Researcher: The target is a DUF7041 domain-containing protein from Nephilidae, possibly just one domain of it. The site is a mostly helical surface, together with the start of the chain, and the binder is a 78-residue minibinder.

Target sequence: MEDISAVKIPAFVSSDPTLWFGMLESTFELAIPKPITDERTKYNYCVAHLSPVAAMAVRDVILSPGSTNPYSKLKEEVMPDAVKVKARKFANF

Starting binder: MEEEIEELKEMIEMMEGLLESLQRMMRANNDEDDELMRQALANLIQSFKKEIAKLKKLLKELEAKAKAAGKKKKSGSQ

This is the structural model for those sequences.
Amino acid sequence: MEDISAVKIPAFVSSDPTLWFGMLESTFELAIPKPITDERTKYNYCVAHLSPVAAMAVRDVILSPGSTNPYSKLKEEVMPDAVKVKARKFANF
Amino acid sequence: MEEEIEELKEMIEMMEGLLESLQRMMRANNDEDDELMRQALANLIQSFKKEIAKLKKLLKELEAKAKAAGKKKKSGSQ
Repeated sequence: MEDISAVKIPAFVSSDPTLWFGMLESTFELAIPKPITDERTKYNYCVAHLSPVAAMAVRDVILSPGSTNPYSKLKEEVMPDAVKVKARKFANF
Repeated sequence: MEEEIEELKEMIEMMEGLLESLQRMMRANNDEDDELMRQALANLIQSFKKEIAKLKKLLKELEAKAKAAGKKKKSGSQ
């Protein structure tokens, strides 16, 4: 049985969510005994450590747990500027 | 000042609404094999309870300041 405290998640950085996700992804890559790659597992660790204000911003994602890529969806919703940059790159083609 | 108090009340109401939804989700997951999801919801619920308590304390402080300012206007001006 997995335990939510088994992975040491850095404190949420509300002023810079991009930094926080970078730290998270390093944490998942370096997890023992093996890297965490599962979308649902990553999502659960994120949900456990979001600030209430951040969770309010993505409440629709949290309340709709049926997504096939829930971590990616959550990350996209927490980082709107990163999503807009990706969309602009594609639009240039 | 009175707009700030109303905004804080609205924020607390929104947070209490999401807290209730999270508690409902956690109860629904008690019958499934997703123990990590249940623990994640429990952690988030605790964070919401703590933040709501903080915001309610702040609301009381702001309401007390607004009431004191109203008393000063009545007596200090005359």

Modeller: All structures and changes in binding here come from prediction, with nothing measured. Binder helix 1 lays M15, L18, S21 and M25 along a stretch including target M56, R59 and L63. Helix 2 runs from L36, against target I4 and Y45, to F48 and E51 at target P52. The best design so far is our template.

Researcher: What do the binder mutations L22M, M25F, D34G and L44V do together?

Modeller: Predicted affinity falls sharply, and no reliable complex emerges. In the template, M25 touches target L63 and P65, L44 meets target A55, and loop residue D34 pairs with target R40. Glycine cannot keep that salt bridge, but any of the mutations could be responsible.

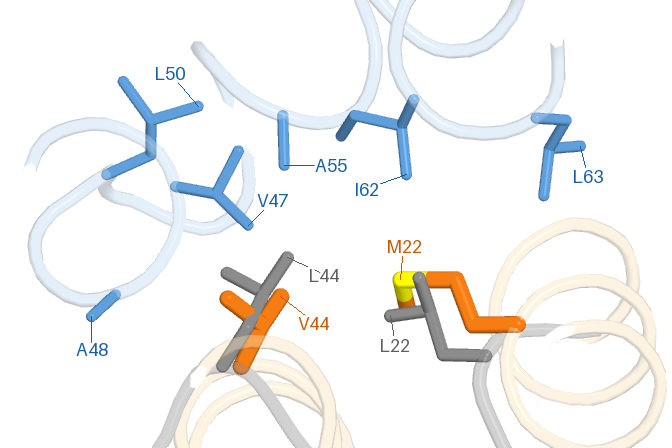
L44V and L22M near target A55, I62 and L63, with old side chains gray, new ones orange and target residues blue. Throughout, dashed lines are the polar contacts of just the one model drawn; some don't hold up in repeat predictions, and the text doesn't count them.

Researcher: And E35Y with F48M, in helix 2?

Modeller: The pair is predicted to be harmless, without improving on the template. Y35 reaches target M1, while M48 keeps target P52 but gives up the ring's contacts with A55 and M56.

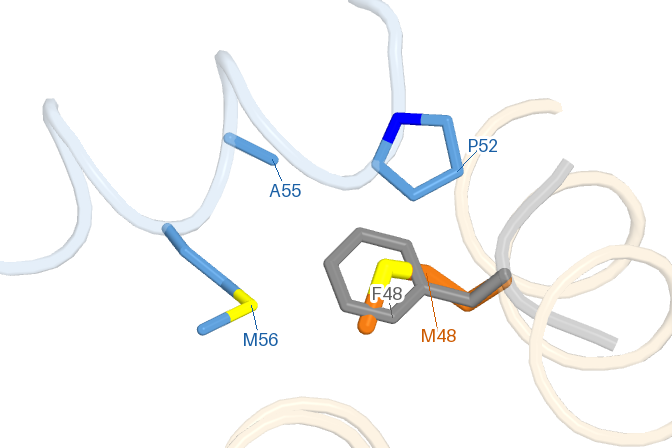
F48M beside target P52, A55 and M56.

Researcher: M11E and E35A?

Modeller: Predicted affinity holds steady. Both original side chains only graze the target. E11 forms a salt bridge with target R88, and others appear nearby, yet they bring no net gain.

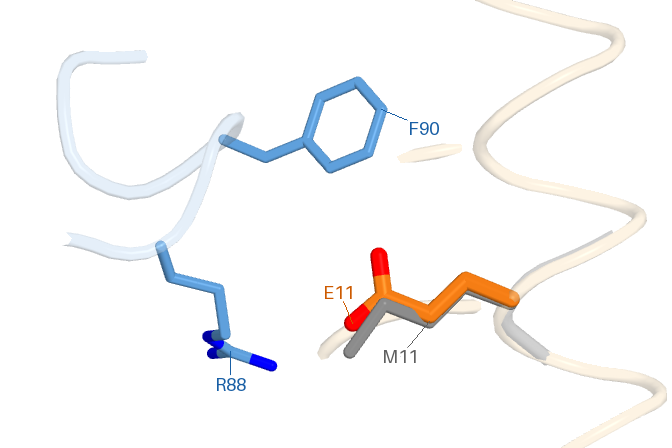
M11E with target R88 and F90, the old binder overlaid on the new pose.

Researcher: What about L22R and E51R?

Modeller: The calculation strongly disfavors them and finds no dependable pose. Binder L22 lies at the edge of target I62, and E51 rests on target P52. A charge beside the hydrophobic I62 may be costly, though neither arginine is tested alone.

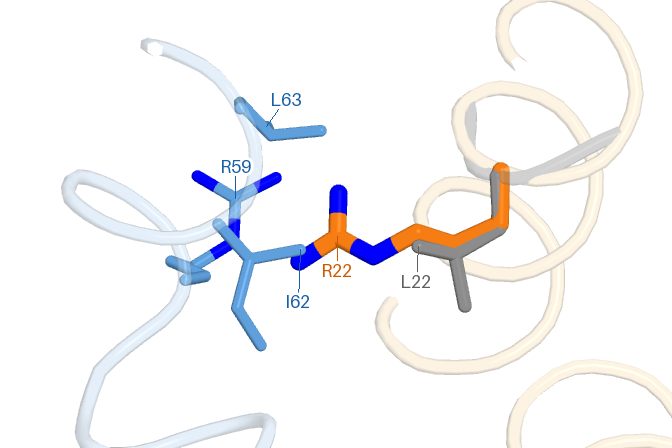
L22R near target R59, I62 and L63, with the mutant overlaid on the earlier pose.

Researcher: D34R with E35Y?

Modeller: No real change in affinity is expected. R34 loses the salt bridge to target R40, while Y35 lies against target M1 and E2. Either the bridge matters little or the new contacts compensate.

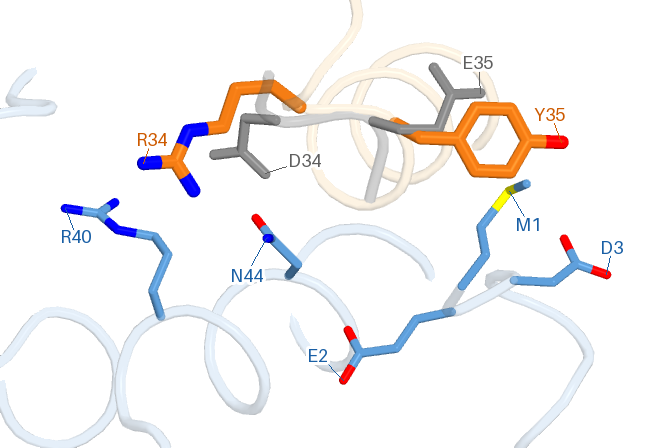
E35Y and D34R near target M1, E2 and R40.

Researcher: L36I and F48S?

Modeller: These are expected to reduce affinity. Isoleucine keeps target I4 and N44 but loses E2, T41 and Y45, and serine retains only target P52. Binder L18 also comes away from target R59 and L63. Thinner packing is the likely cost.

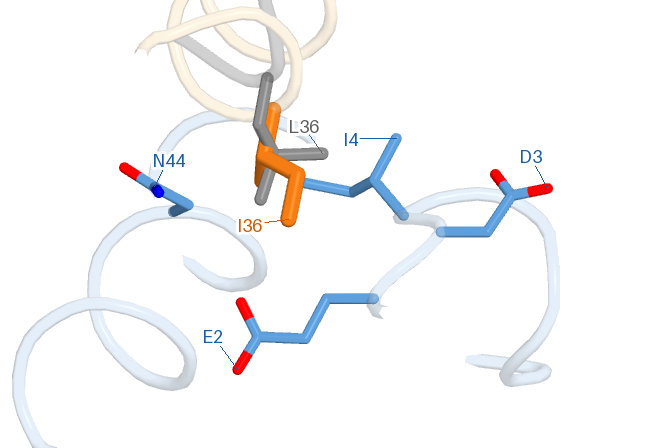
L36I with target I4 and N44, the old binder overlaid on the new pose.

Researcher: How about M11Y, L18W, L36T and N43L?

Modeller: The combination is predicted to be harmful. Y11 gains target M56, A87 and F90, W18 adds target A55, and L43 stays on target A48. T36 hydrogen-bonds to the backbone of target E2 but, like isoleucine, misses T41 and Y45, which may outweigh the gains.

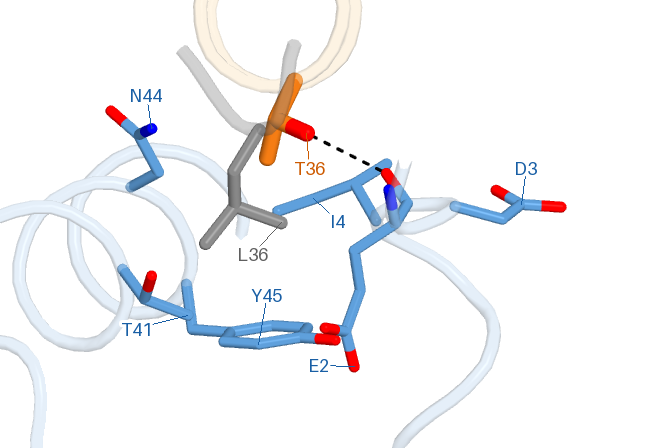
L36T among target E2, I4, T41, N44 and Y45.

Researcher: A40M and S47Y?

Modeller: Predicted affinity drops steeply, with no trustworthy pose. Binder A40 fits against target N44, V47 and A48, so methionine may simply lack room. The bulky tyrosine near target P52 could also contribute.

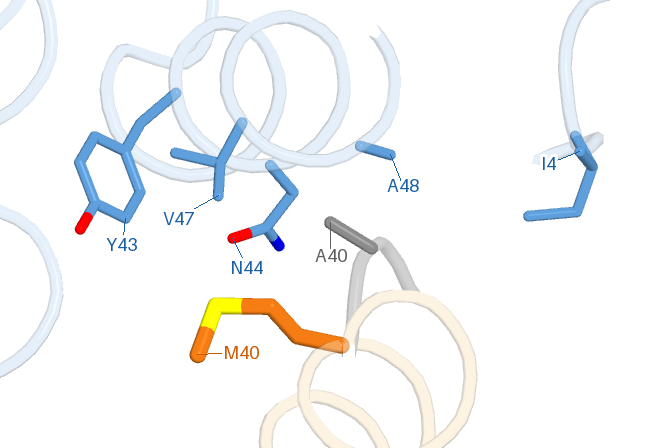
A40M facing target N44, V47 and A48.

Researcher: M14E and L36M?

Modeller: This mutant is favored by the calculation and becomes the template. In helix 1, E14 replaces a glancing contact with target M56 by a salt bridge to target K86. The flexible M36 keeps target I4, T41, N44 and Y45. Binder L8 and M11 also settle onto target F93, and M11 onto F90. The credit cannot be divided between the mutations.

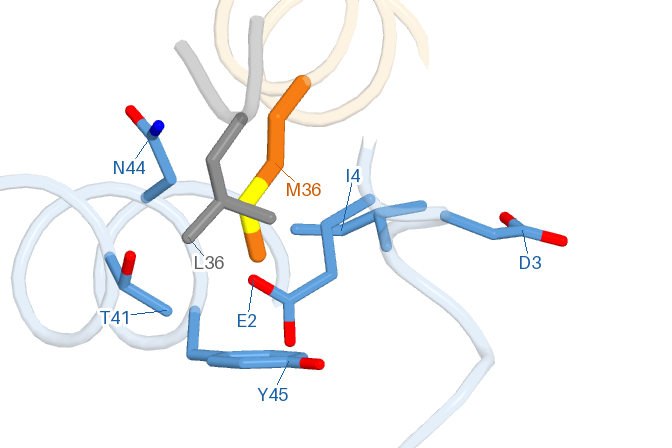
L36M against target I4, T41, N44 and Y45.

Researcher: From there, M11Q, M36L, M37L and F48M?

Modeller: They are predicted to be neutral, so the template stays. Q11 leaves target K89, F90 and F93, L37 loses target Y43, and M48 holds only target P52. L36 covers methionine's partners plus target E2, suggesting that either side chain serves there.

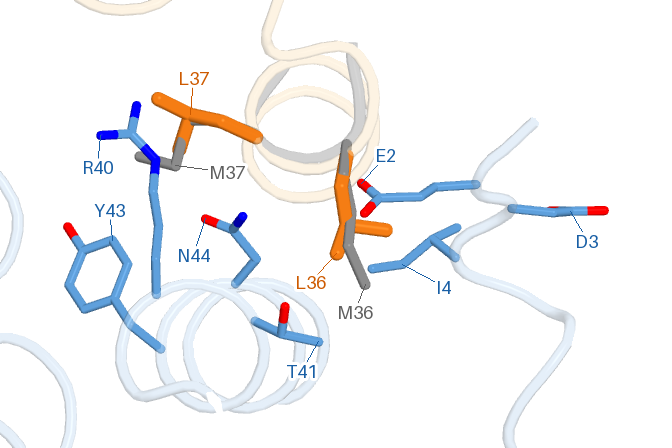
M36L and M37L near target I4, T41, Y43 and N44.

Researcher: M11L with E35M?

Modeller: Predicted affinity hardly moves. Leucine preserves the hydrophobic contact with target F90 and F93, exchanging K89 for M56. M35 lets go of target M1 at no apparent cost.

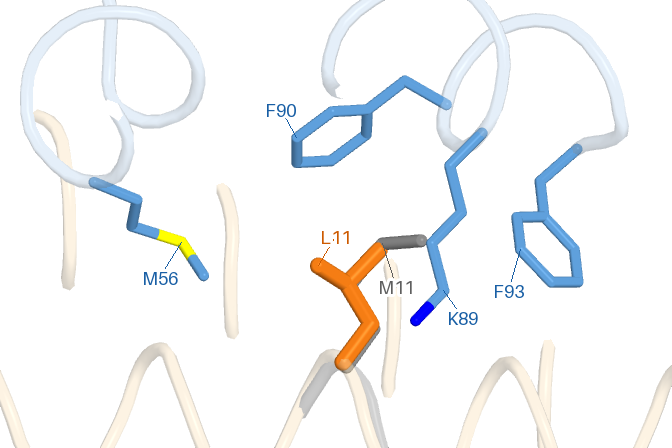
M11L with target M56, K89, F90 and F93.

Researcher: E7K and G17T, both in helix 1?

Modeller: The calculation is indifferent to them. E7 only brushes target F93, as G17 does target R59, and neither replacement makes a lasting contact.

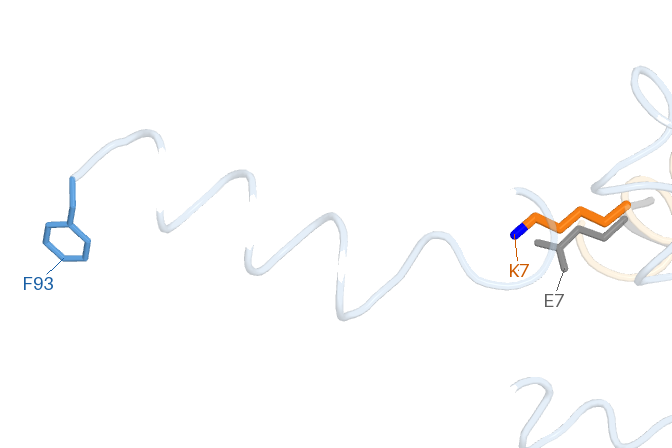
E7K near target F93.

Researcher: M15F, G17S, L18F and N43M?

Modeller: They are expected to enhance affinity, and all carry forward. F15 keeps target M56 and F90. F18 adds target I62 to leucine's partners A55, M56, R59 and L63. M43 extends from target A48 to I4, while S17 has no steady partner. Binder E14 now pairs with target K89. Fuller hydrophobic coverage is a plausible reason, though no mutation is isolated.

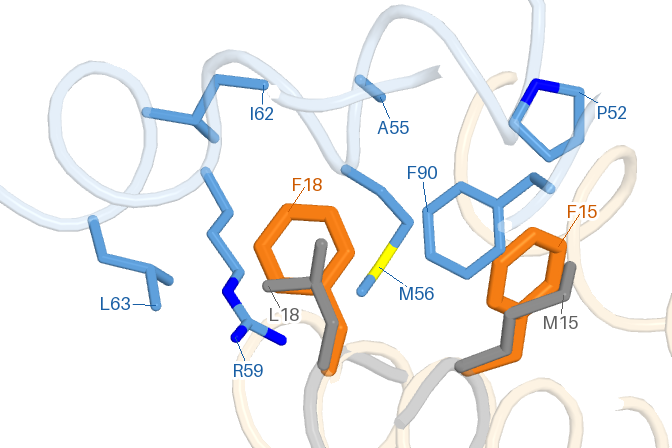
L18F and M15F against target M56, R59, I62, L63 and F90.

Researcher: M37R and S47K?

Modeller: Predicted affinity is about level, and the template stands. R37, like the methionine, only skims the target. K47 comes closer than serine, hydrogen-bonding to the backbone of target A48 and L50 and resting on P52, without evident benefit.

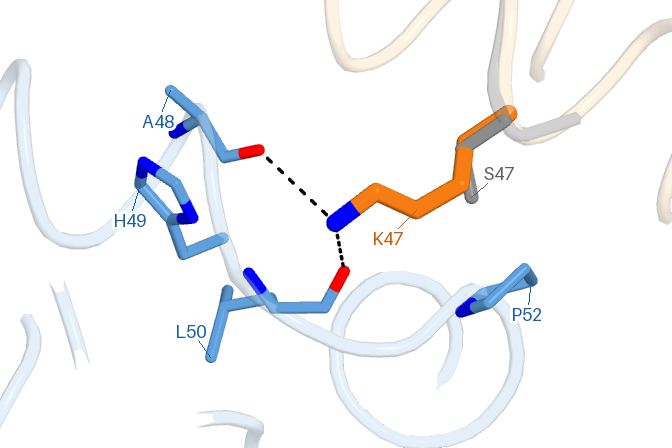
S47K beside target A48, L50 and P52.

Researcher: F18N and E35N?

Modeller: They are predicted to be very harmful. The small, polar N18 abandons the target patch from A55 to L63, the pose shifts, and binder E14 loses target K89. N35 has no steady contact, but that position has tolerated varied replacements, so losing the ring is the likelier cause.

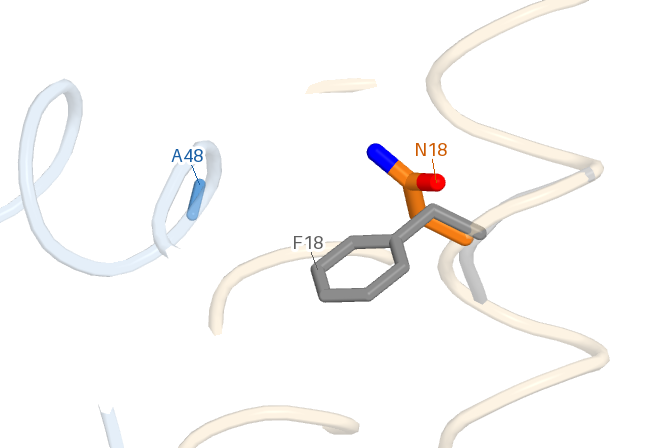
F18N with target A48, the old binder overlaid on the new pose.

Researcher: F18W with M36I?

Modeller: This pair is also strongly disfavored by the calculation. W18 keeps most of the patch but loses target L63. I36 misses target T41 and Y45, lying nearer the start of that chain, and the salt bridge to target K89 disappears. Either mutation could be responsible, as both residues also appear in earlier disfavored mutants.

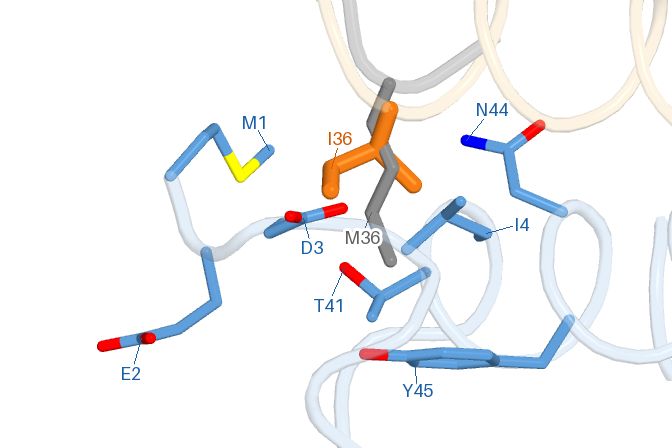
M36I among target D3, I4, T41, N44 and Y45.

Researcher: E4M and K54R?

Modeller: Predicted affinity rises, making this the template. Both converge on target F93, the end of that chain. In helix 1, M4 packs against it where glutamate made scant contact. In helix 2, R54 hydrogen-bonds to its backbone, where lysine had no steady partner. Either or both may help.

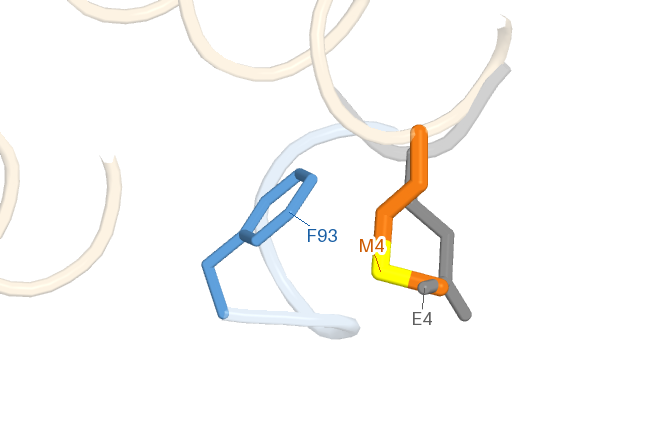
E4M beside target F93.

Researcher: M11Y, D31P, D33R and K50R?

Modeller: They are expected to reduce affinity, so none is kept. Positions 31, 33 and 50 have no steady target contact before or after. Y11 keeps target F90 but trades F93 for K86. Binder E7 and L8 also leave target F93, and E7 replaces E14 on target K89. Tyrosine may crowd this corner, although effects on the binder's loop are possible too.

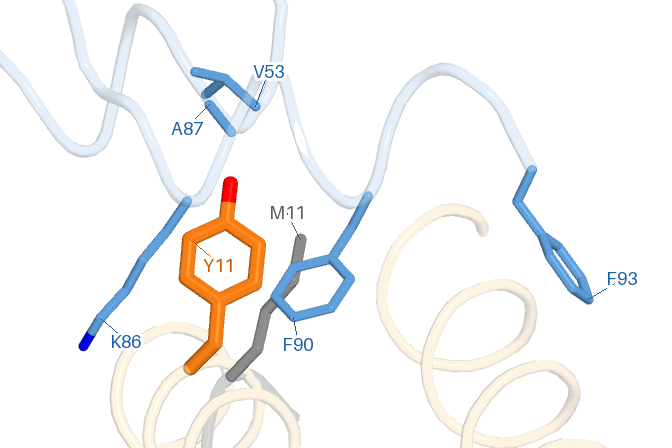
M11Y near target K86, F90 and F93.

Researcher: Which design is best overall?

Modeller: The template carrying E4M, M14E, M15F, G17S, L18F, L36M, N43M and K54R. Its predicted binding is far better than the starting design's, and its interface is modelled with confidence.

Final binder: MEEMIEELKEMIEEFESFLESLQRMMRANNDEDDEMMRQALAMLIQSFKKEIARLKKLLKELEAKAKAAGKKKKSGSQ

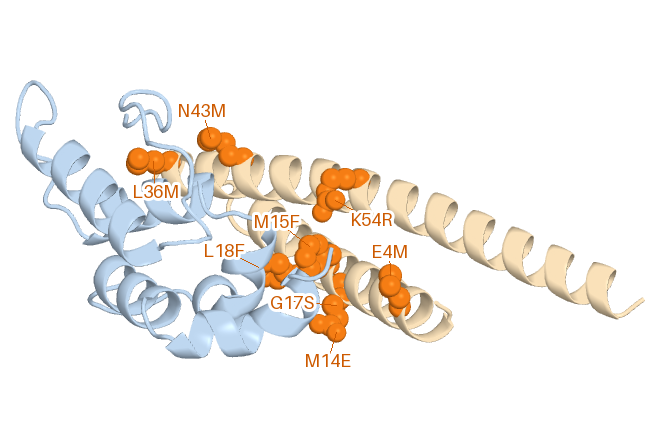
The whole final complex, with the target pale blue, the binder pale orange and side chains that differ from the start as orange spheres.

Researcher: What does this target want from a binder?

Modeller: The predictions favor broad hydrophobic coverage, though mutations made in groups leave individual roles uncertain. They favor phenylalanine at binder position 18 on the target patch from A55 to L63, and methionine or leucine at 36, reaching target T41 and Y45. The best design also keeps a small A40 against target N44 and A48, with M43 beside it and F48 on target P52, where methionine is tolerated. It covers target F90 and F93 with M4, L8, M11 and F15, supported by acidic E14 at target K89 and R54 on the F93 backbone.

The calculation disfavors mutants with asparagine or tryptophan at 18, isoleucine or threonine at 36, tyrosine at 11, serine at 48, added bulk at 40, or replacements at 22. Positions 35 and 37 appear permissive, and extra polar contacts at the rim do not reliably raise predicted affinity.